The target was a TerB family tellurite resistance protein from Polaribacter, or possibly one domain of it: MAILDIYTTGLQKQAVGHFANIVKLAKSDYKITEEENSFIEKMAIKLNIGLTTKNLVLKNPYLFPIQPPVHYEDRITRLYNLAKMIIADGKVALEEKKLLRKLAIGIGFPLGKAKRVCKKALKMVKQNKSLEDFIFEIKRVNRS

The starting binder was a nanobody (VHH) of 112 residues: EVQLVESGGGLVQAGGSLRLSCVASGIDIRNEPMAWYRQPPGNERDWVATIHGDSTAYADSVKGRFTVSRDNAKNTLYLQMNSLEPEDTATYYCWDDRRYIWGQGTLVTVSS

A model of the two together, with the target as the first chain:
Amino acid sequence: MAILDIYTTGLQKQAVGHFANIVKLAKSDYKITEEENSFIEKMAIKLNIGLTTKNLVLKNPYLFPIQPPVHYEDRITRLYNLAKMIIADGKVALEEKKLLRKLAIGIGFPLGKAKRVCKKALKMVKQNKSLEDFIFEIKRVNRS
Amino acid sequence: EVQLVESGGGLVQAGGSLRLSCVASGIDIRNEPMAWYRQPPGNERDWVATIHGDSTAYADSVKGRFTVSRDNAKNTLYLQMNSLEPEDTATYYCWDDRRYIWGQGTLVTVSS
């Protein structure tokens, strides 16, 4: 299920978990830039995350889990969902590209391929490619 | 190579207790965000508990009955399960939420 679909269905617990995943990425190098914080604030609003919950997630996002990635394709699905949220936000800012690169590295793409994977991911979601096509093509970047 | 190996599962009567262990190798779990998940037969994996630093969190269905902890000297994560109910029957998995690593699981069966 794409993250925007979860948002539109009103599944608040899952929305909090997806917000927490974004925060985990921002804190993965132990600092949140001002640009990353701006994106985090926008996403909290888009996901209807209340102030108290937002502050709790910012303090420790690991305490707000959602459905874990059991299979490799689940990890690529996380990349798809973040890319969809970035595109739905409008202009693709530098800090959003940085977060997507952090996720690509975190799910197993080498640093040398991370930029290419993210460029492909954003292009495909902008073209409204299906999740199935997305998974297929993103796997091919790792193999090449 | 990072490995997580669960143990301590078994058959227990309702109302009983079990302690699950997850021994980690290849990583120091002291400051790692570690969690327990469970997969009831024929169902998805459900979150049970998380420990990260000094903070813990629990699913509503296990609060007050289950306690997550770790022994840093043994590099081992624990799940103390008290007041077990048949609905707690599942394969229990250890999870490293930063590295996305699963253990192989340990089966807990709670009989009525």

The site centered on a target loop containing N60 and P65 through V70. Helices contributed K24, Y62, L63, R75, R78, L103, G106 and I107. Both chains are numbered sequentially, so nanobody positions do not follow a standard antibody scheme. All structures and outcomes here were computed, and none was measured in an assay.

In the starting model, the nanobody's CDR1 and CDR2 met the target around Y62 and L63, while framework residues lay along the proline-rich loop. CDR3 reached the target's K24 through D97, and R75 and R78 through Y100. Each round altered the best design so far and was judged against it.

Round 1 tested P33Y in CDR1, which was predicted to diminish binding sharply. The binder's P33 had rested against the target's Y62, a pairing in which the proline ring offers a compact surface to an aromatic face. With tyrosine there, no reliable complex could be modelled. The larger ring or the loss of proline's backbone constraint may have been responsible.

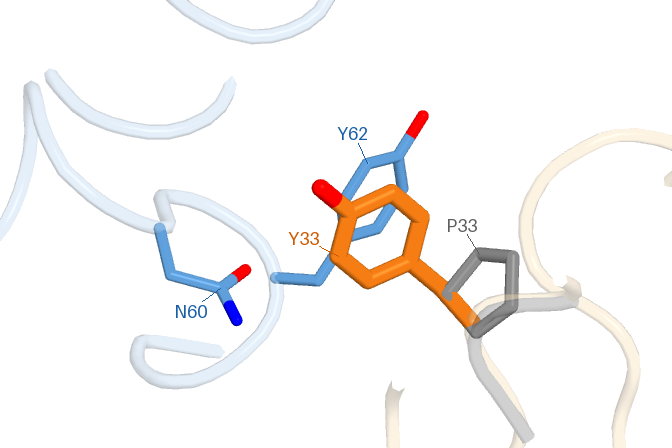
P33Y near target N60 and Y62, with the variant overlaid on the earlier design's pose and, as in all close-ups, the old side chain gray, the new one orange and target residues blue. Each close-up shows one of several predicted models, with close polar atoms joined by dashes; the text follows the consensus of the predictions, so the two can differ.

In round 2, Y100W in CDR3 was predicted to boost binding. The tyrosine had packed against the target's P69, R75 and I107, with a hydrogen bond to R78 and a backbone hydrogen bond to R75. Tryptophan kept the backbone bond and packed against P69, R75 and now R78, giving up the R78 hydrogen bond and the close contact with I107. Its broad indole ring probably suited a patch made of proline and arginines, since both associate well with aromatic faces. Y100W was carried forward.

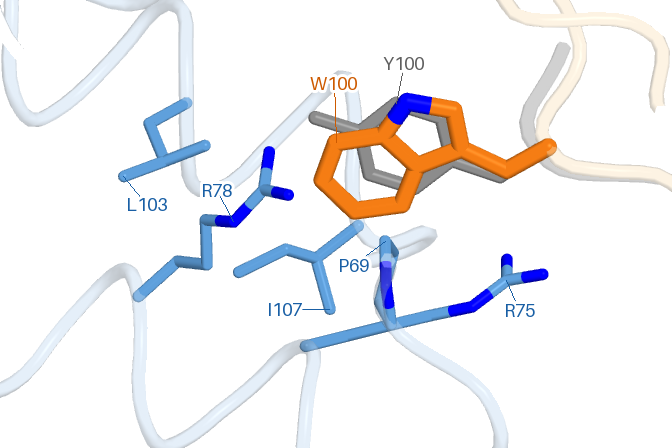
Y100W among target residues P69, R75, R78, L103 and I107.

Round 3 introduced S55L in CDR2, and computed binding fell steeply. The serine had sat against the target's L63. Although a second leucine might seem a natural partner, the variant had no dependable docked structure, suggesting little room for a larger side chain.

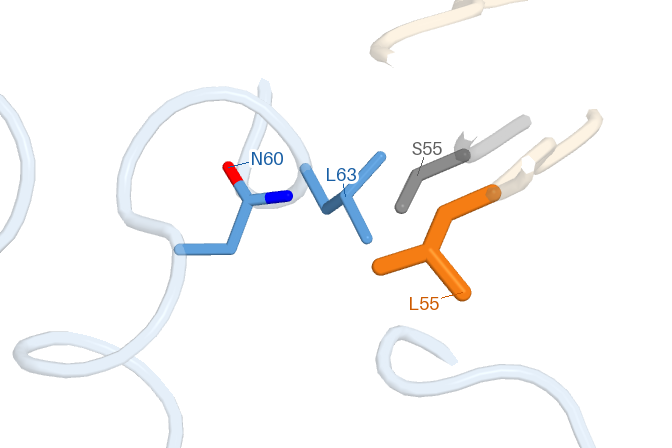
S55L beside target N60 and L63.

W100Q, in round 4, was strongly disfavored by the calculation. It replaced the ring that covered the target's P69, R75 and R78 with a flexible amide, and the binder could no longer be placed with confidence. Hydrogen-bonding capacity apparently did not make up for the missing aromatic surface.

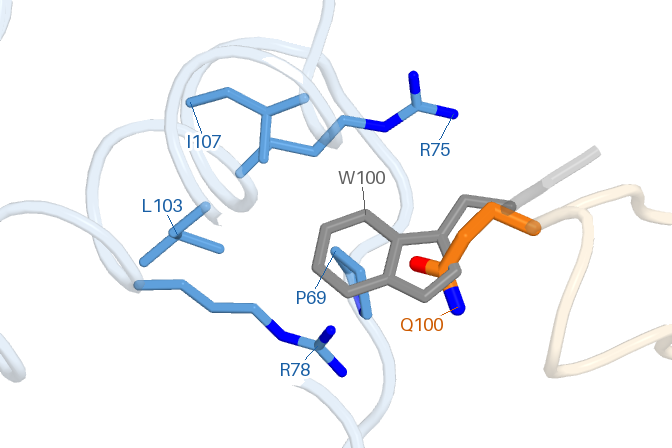
W100Q with target residues P69, R75, R78, L103 and I107.

Round 5 made W100A, which was predicted to destabilize the complex severely. The binder shifted, and the alanine met the target's K102 in place of P69, R75 and R78. Elsewhere, the binder's Y37 left P68, and its R45 lost both its packing against V70 and a backbone hydrogen bond to Q67. These distant losses suggested that the ring at position 100 helped hold the whole nanobody in place.

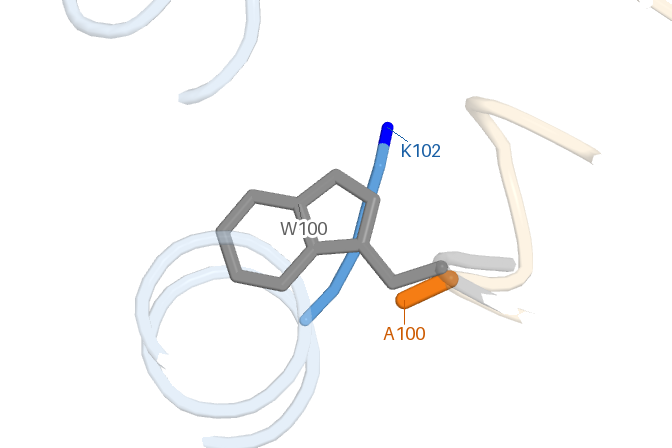
W100A near target K102, with the old binder overlaid on the new pose.

With W100L in round 6, computed binding went down by a wide margin. Leucine retained the backbone hydrogen bond to the target's R75 and packed against I107, but lost the packing on P69, R75 and R78. New contacts from the binder's E44 to Q67 and from its W95 to P68 did not compensate. The patch therefore seemed to need a flat ring more than hydrophobicity alone.

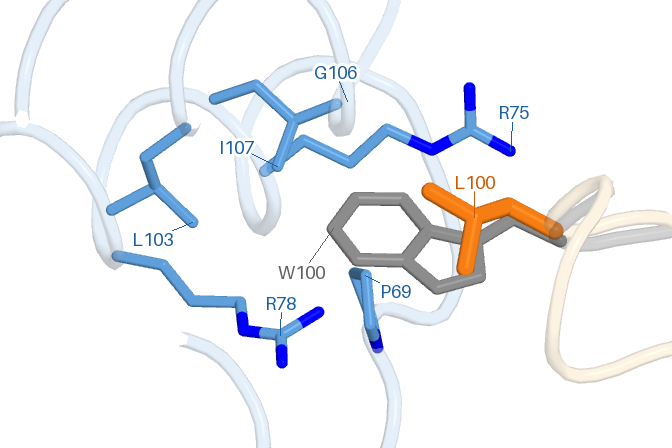
W100L among target residues P69, R75, R78, L103, G106 and I107.

Round 7 tested P33D, a mutation predicted to weaken binding greatly. A carboxylate replaced the proline ring that lay against the target's Y62, and no credible binding arrangement emerged. Aspartate is far smaller than tyrosine, so bulk alone was unlikely to explain both results at this position.

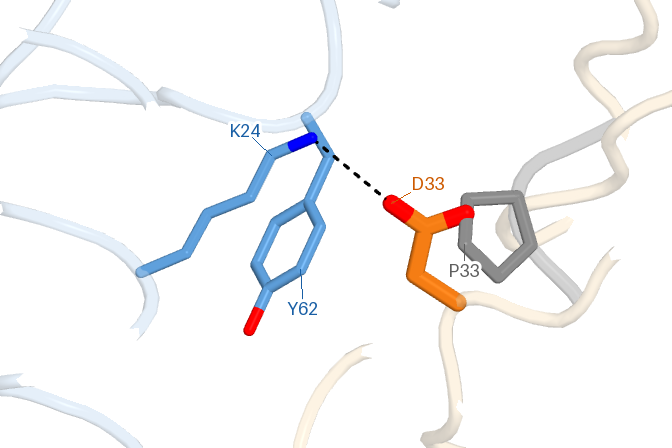
P33D near target K24 and Y62.

In round 8, W100E was predicted to diminish binding, though less than the glutamine, alanine and leucine mutations had. Glutamate kept the backbone hydrogen bond to the target's R75 and formed salt bridges with R75 and R78, but lost tryptophan's packing on those residues and on P69. The comparison with glutamine, similar in shape but neutral, suggested that negative charge recovered part of what the ring had supplied.

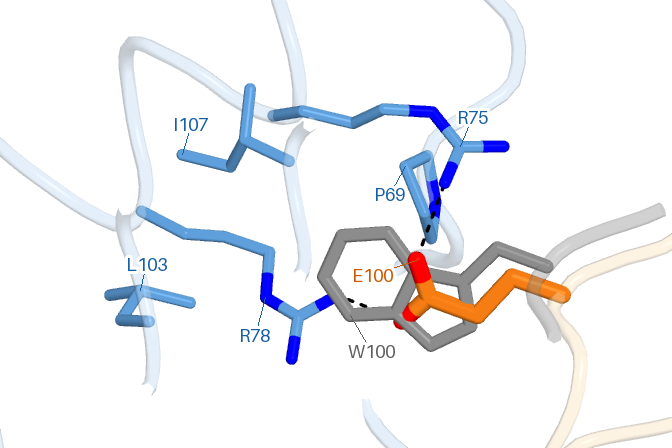
W100E with target residues P69, R75, R78, L103 and I107.

S55W followed in round 9 and was predicted to destabilize the complex markedly. The small serine against the target's L63 became the largest side chain, and the binder's position became uncertain. Together with S55L, this pointed to a site that accepts little hydrophobic bulk, or one that depends on serine to shape CDR2.

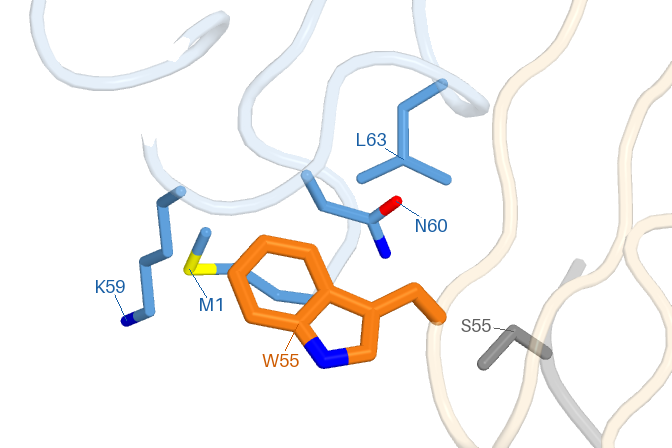
S55W near target M1, K59, N60 and L63.

Round 10 brought H52N in CDR2, which the calculation heavily disfavored. The histidine had hydrogen-bonded to the target's N60 while packing against Y62, and the variant gave no trustworthy complex. Asparagine can form similar hydrogen bonds but is shorter and has no ring, so histidine's reach or its packing surface probably mattered.

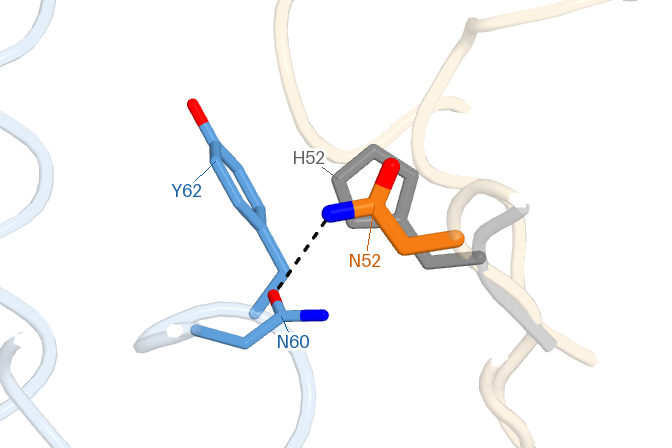
H52N beside target N60 and Y62.

Round 11 placed T50Y in CDR2, and computed binding dropped substantially. In the best design so far, T50 only grazed the target's Y62, L63 and P65. Tyrosine might have filled out those light contacts, but no convincing docking resulted. The space around the threonine may have been too confined for a ring.

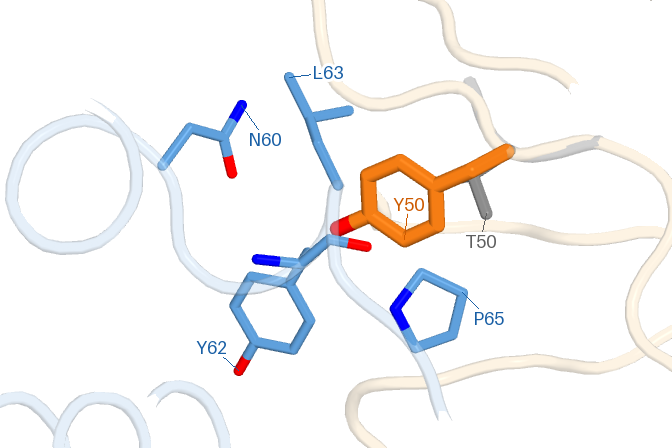
T50Y near target N60, Y62, L63 and P65, with the variant overlaid on the earlier design's pose.

R98F, the CDR3 mutation in round 12, was predicted to reduce binding sharply. The arginine had only brushed the target's Y62. Phenylalanine could in principle stack with that tyrosine, yet the variant could not be positioned reliably. So faint an original contact did not explain the size of the loss.

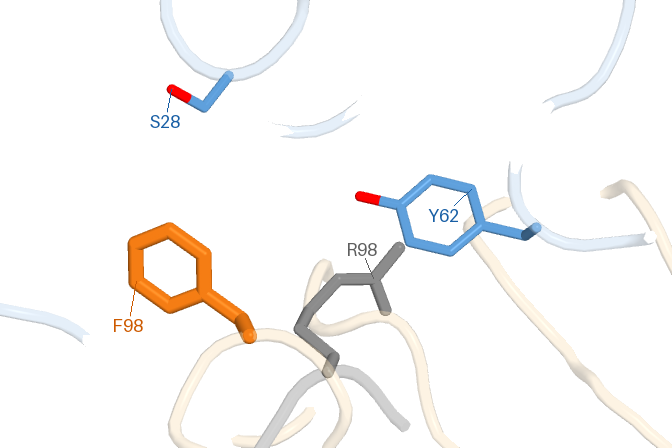
R98F near target S28 and Y62.

In round 13, R98G also sent computed binding far down. Glycine stayed in marginal contact with the target's Y62, just as arginine had, so the contacts again offered no explanation. Since both a bulky ring and removal of the side chain fared poorly, R98 may have contributed through its charge or by supporting the shape of CDR3.

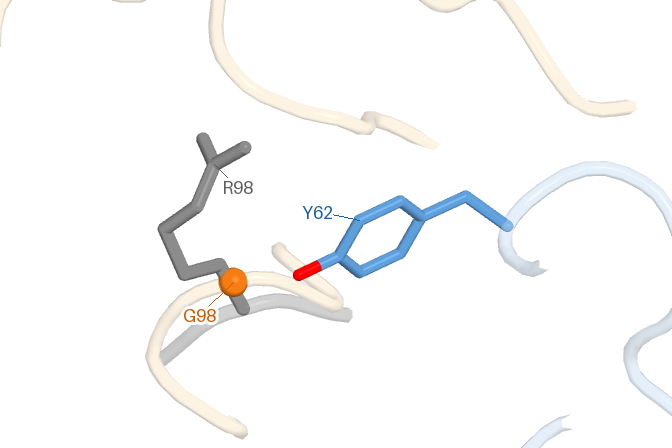
R98G beside target Y62.

Round 14 tested T50P, which was predicted to destabilize the complex considerably. Proline packed more closely than threonine against the target's L63 and P65, but the binder shifted. Its Y37 gained a hydrogen bond to the I66 backbone, W47 reached the target's Y7, and W100 met G106. Meanwhile, R45 left V70, and both W95 and W100 left P69. The new contacts were apparently worth less than the original hold on the target loop, and proline may also have distorted the binder's backbone.

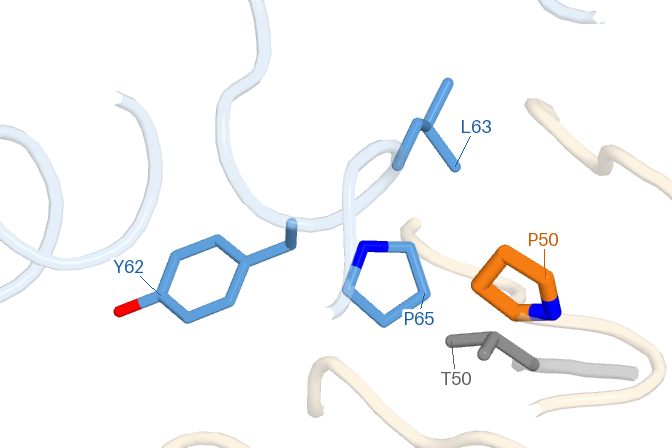
T50P with target residues Y62, L63 and P65.

With W95Y in CDR3, in round 15, computed binding went up. Tryptophan had packed against the target's P69, whereas tyrosine packed against the neighboring P68, preserving an aromatic ring against a proline. The binder's T50 also closed in on L63. The smaller ring may have let the nanobody sit more snugly along the loop. W95Y joined Y100W in the best design so far.

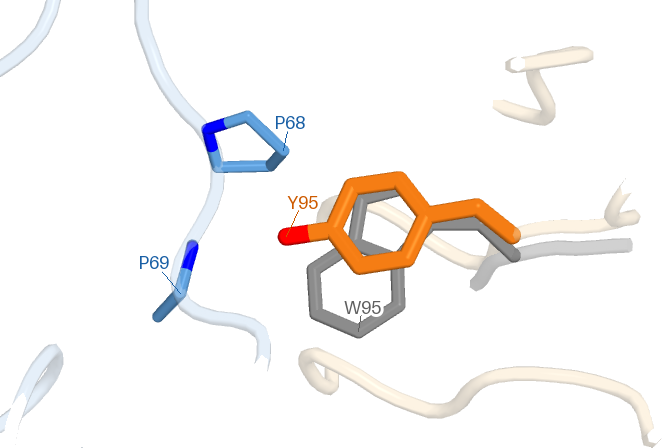
W95Y beside target P68 and P69.

Round 16 introduced P33I, and the calculation disfavored it strongly. Isoleucine offered a nonpolar replacement for the proline against the target's Y62, but no well-defined complex was obtained. Aromatic, acidic and aliphatic replacements had now all fared alike, which implicated proline's particular shape or its stiffening of CDR1.

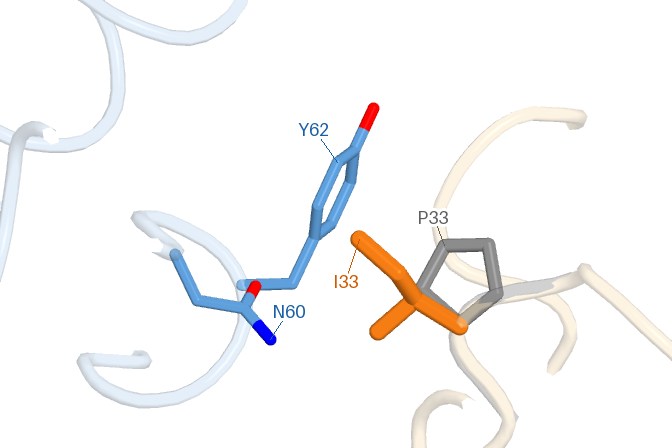
P33I near target N60 and Y62, with the variant overlaid on the earlier design's pose.

In round 17, T50Q was predicted to diminish binding greatly. Threonine had packed against the target's L63. Glutamine kept that contact, added packing against Y62 and formed a hydrogen bond to the Y62 backbone, so the contacts did not account for the decline. Taken with T50Y and T50P, the result suggested that a short side chain suited to a β-strand fitted this position best.

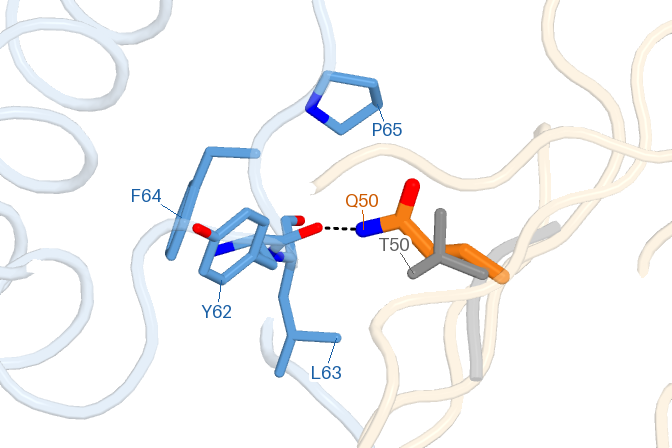
T50Q with target residues Y62, L63, F64 and P65.

The best design overall was W95Y/Y100W, with this sequence: EVQLVESGGGLVQAGGSLRLSCVASGIDIRNEPMAWYRQPPGNERDWVATIHGDSTAYADSVKGRFTVSRDNAKNTLYLQMNSLEPEDTATYYCYDDRRWIWGQGTLVTVSS

Its predicted binding was much stronger than that of the starting nanobody, although the modelled interface was only moderately confident. In this model, Y95 lay against the target's P68, and W100 covered P69, R75, R78 and I107.

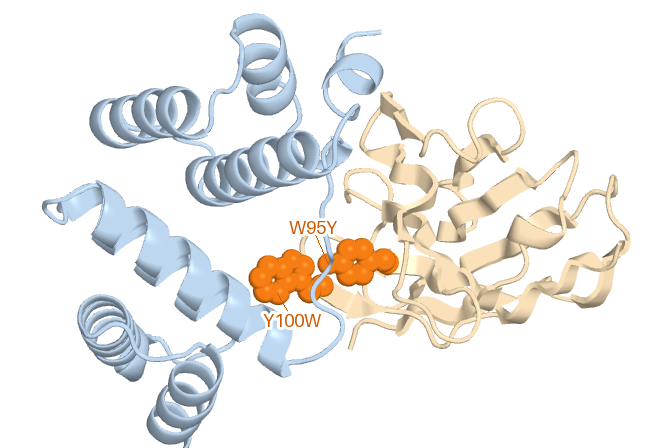
The whole final complex, with the target in pale blue, the binder in pale orange and the side chains that differ from the start as orange spheres.

For this target, the predictions favored aromatic rings against the proline-rich loop and the neighboring arginines. Binder position 100 did best with tryptophan, followed by tyrosine. Glutamate was the least damaging nonaromatic replacement for tryptophan, while glutamine, leucine and alanine were strongly disfavored. Position 95 did better with tyrosine than with tryptophan. The framework residues Y37, R45, W47 and W102 lined the target's P65 to V70 stretch, and the binder's D97 formed a salt bridge with K24. These five were never mutated, so their importance rested on modelled contacts alone.

Around the target's N60, Y62 and L63, the predictions favored the residues already present: a rigid proline at binder position 33, a short threonine at 50, a histidine able to both hydrogen-bond and pack at 52, and a small serine at 55. They also favored keeping R98 despite its faint contact. The changes they weighed against were added bulk at 50 or 55, replacement of P33, loss of the ring at 52 or 100, and new contacts gained at the cost of the binder's hold on P68, P69 and V70.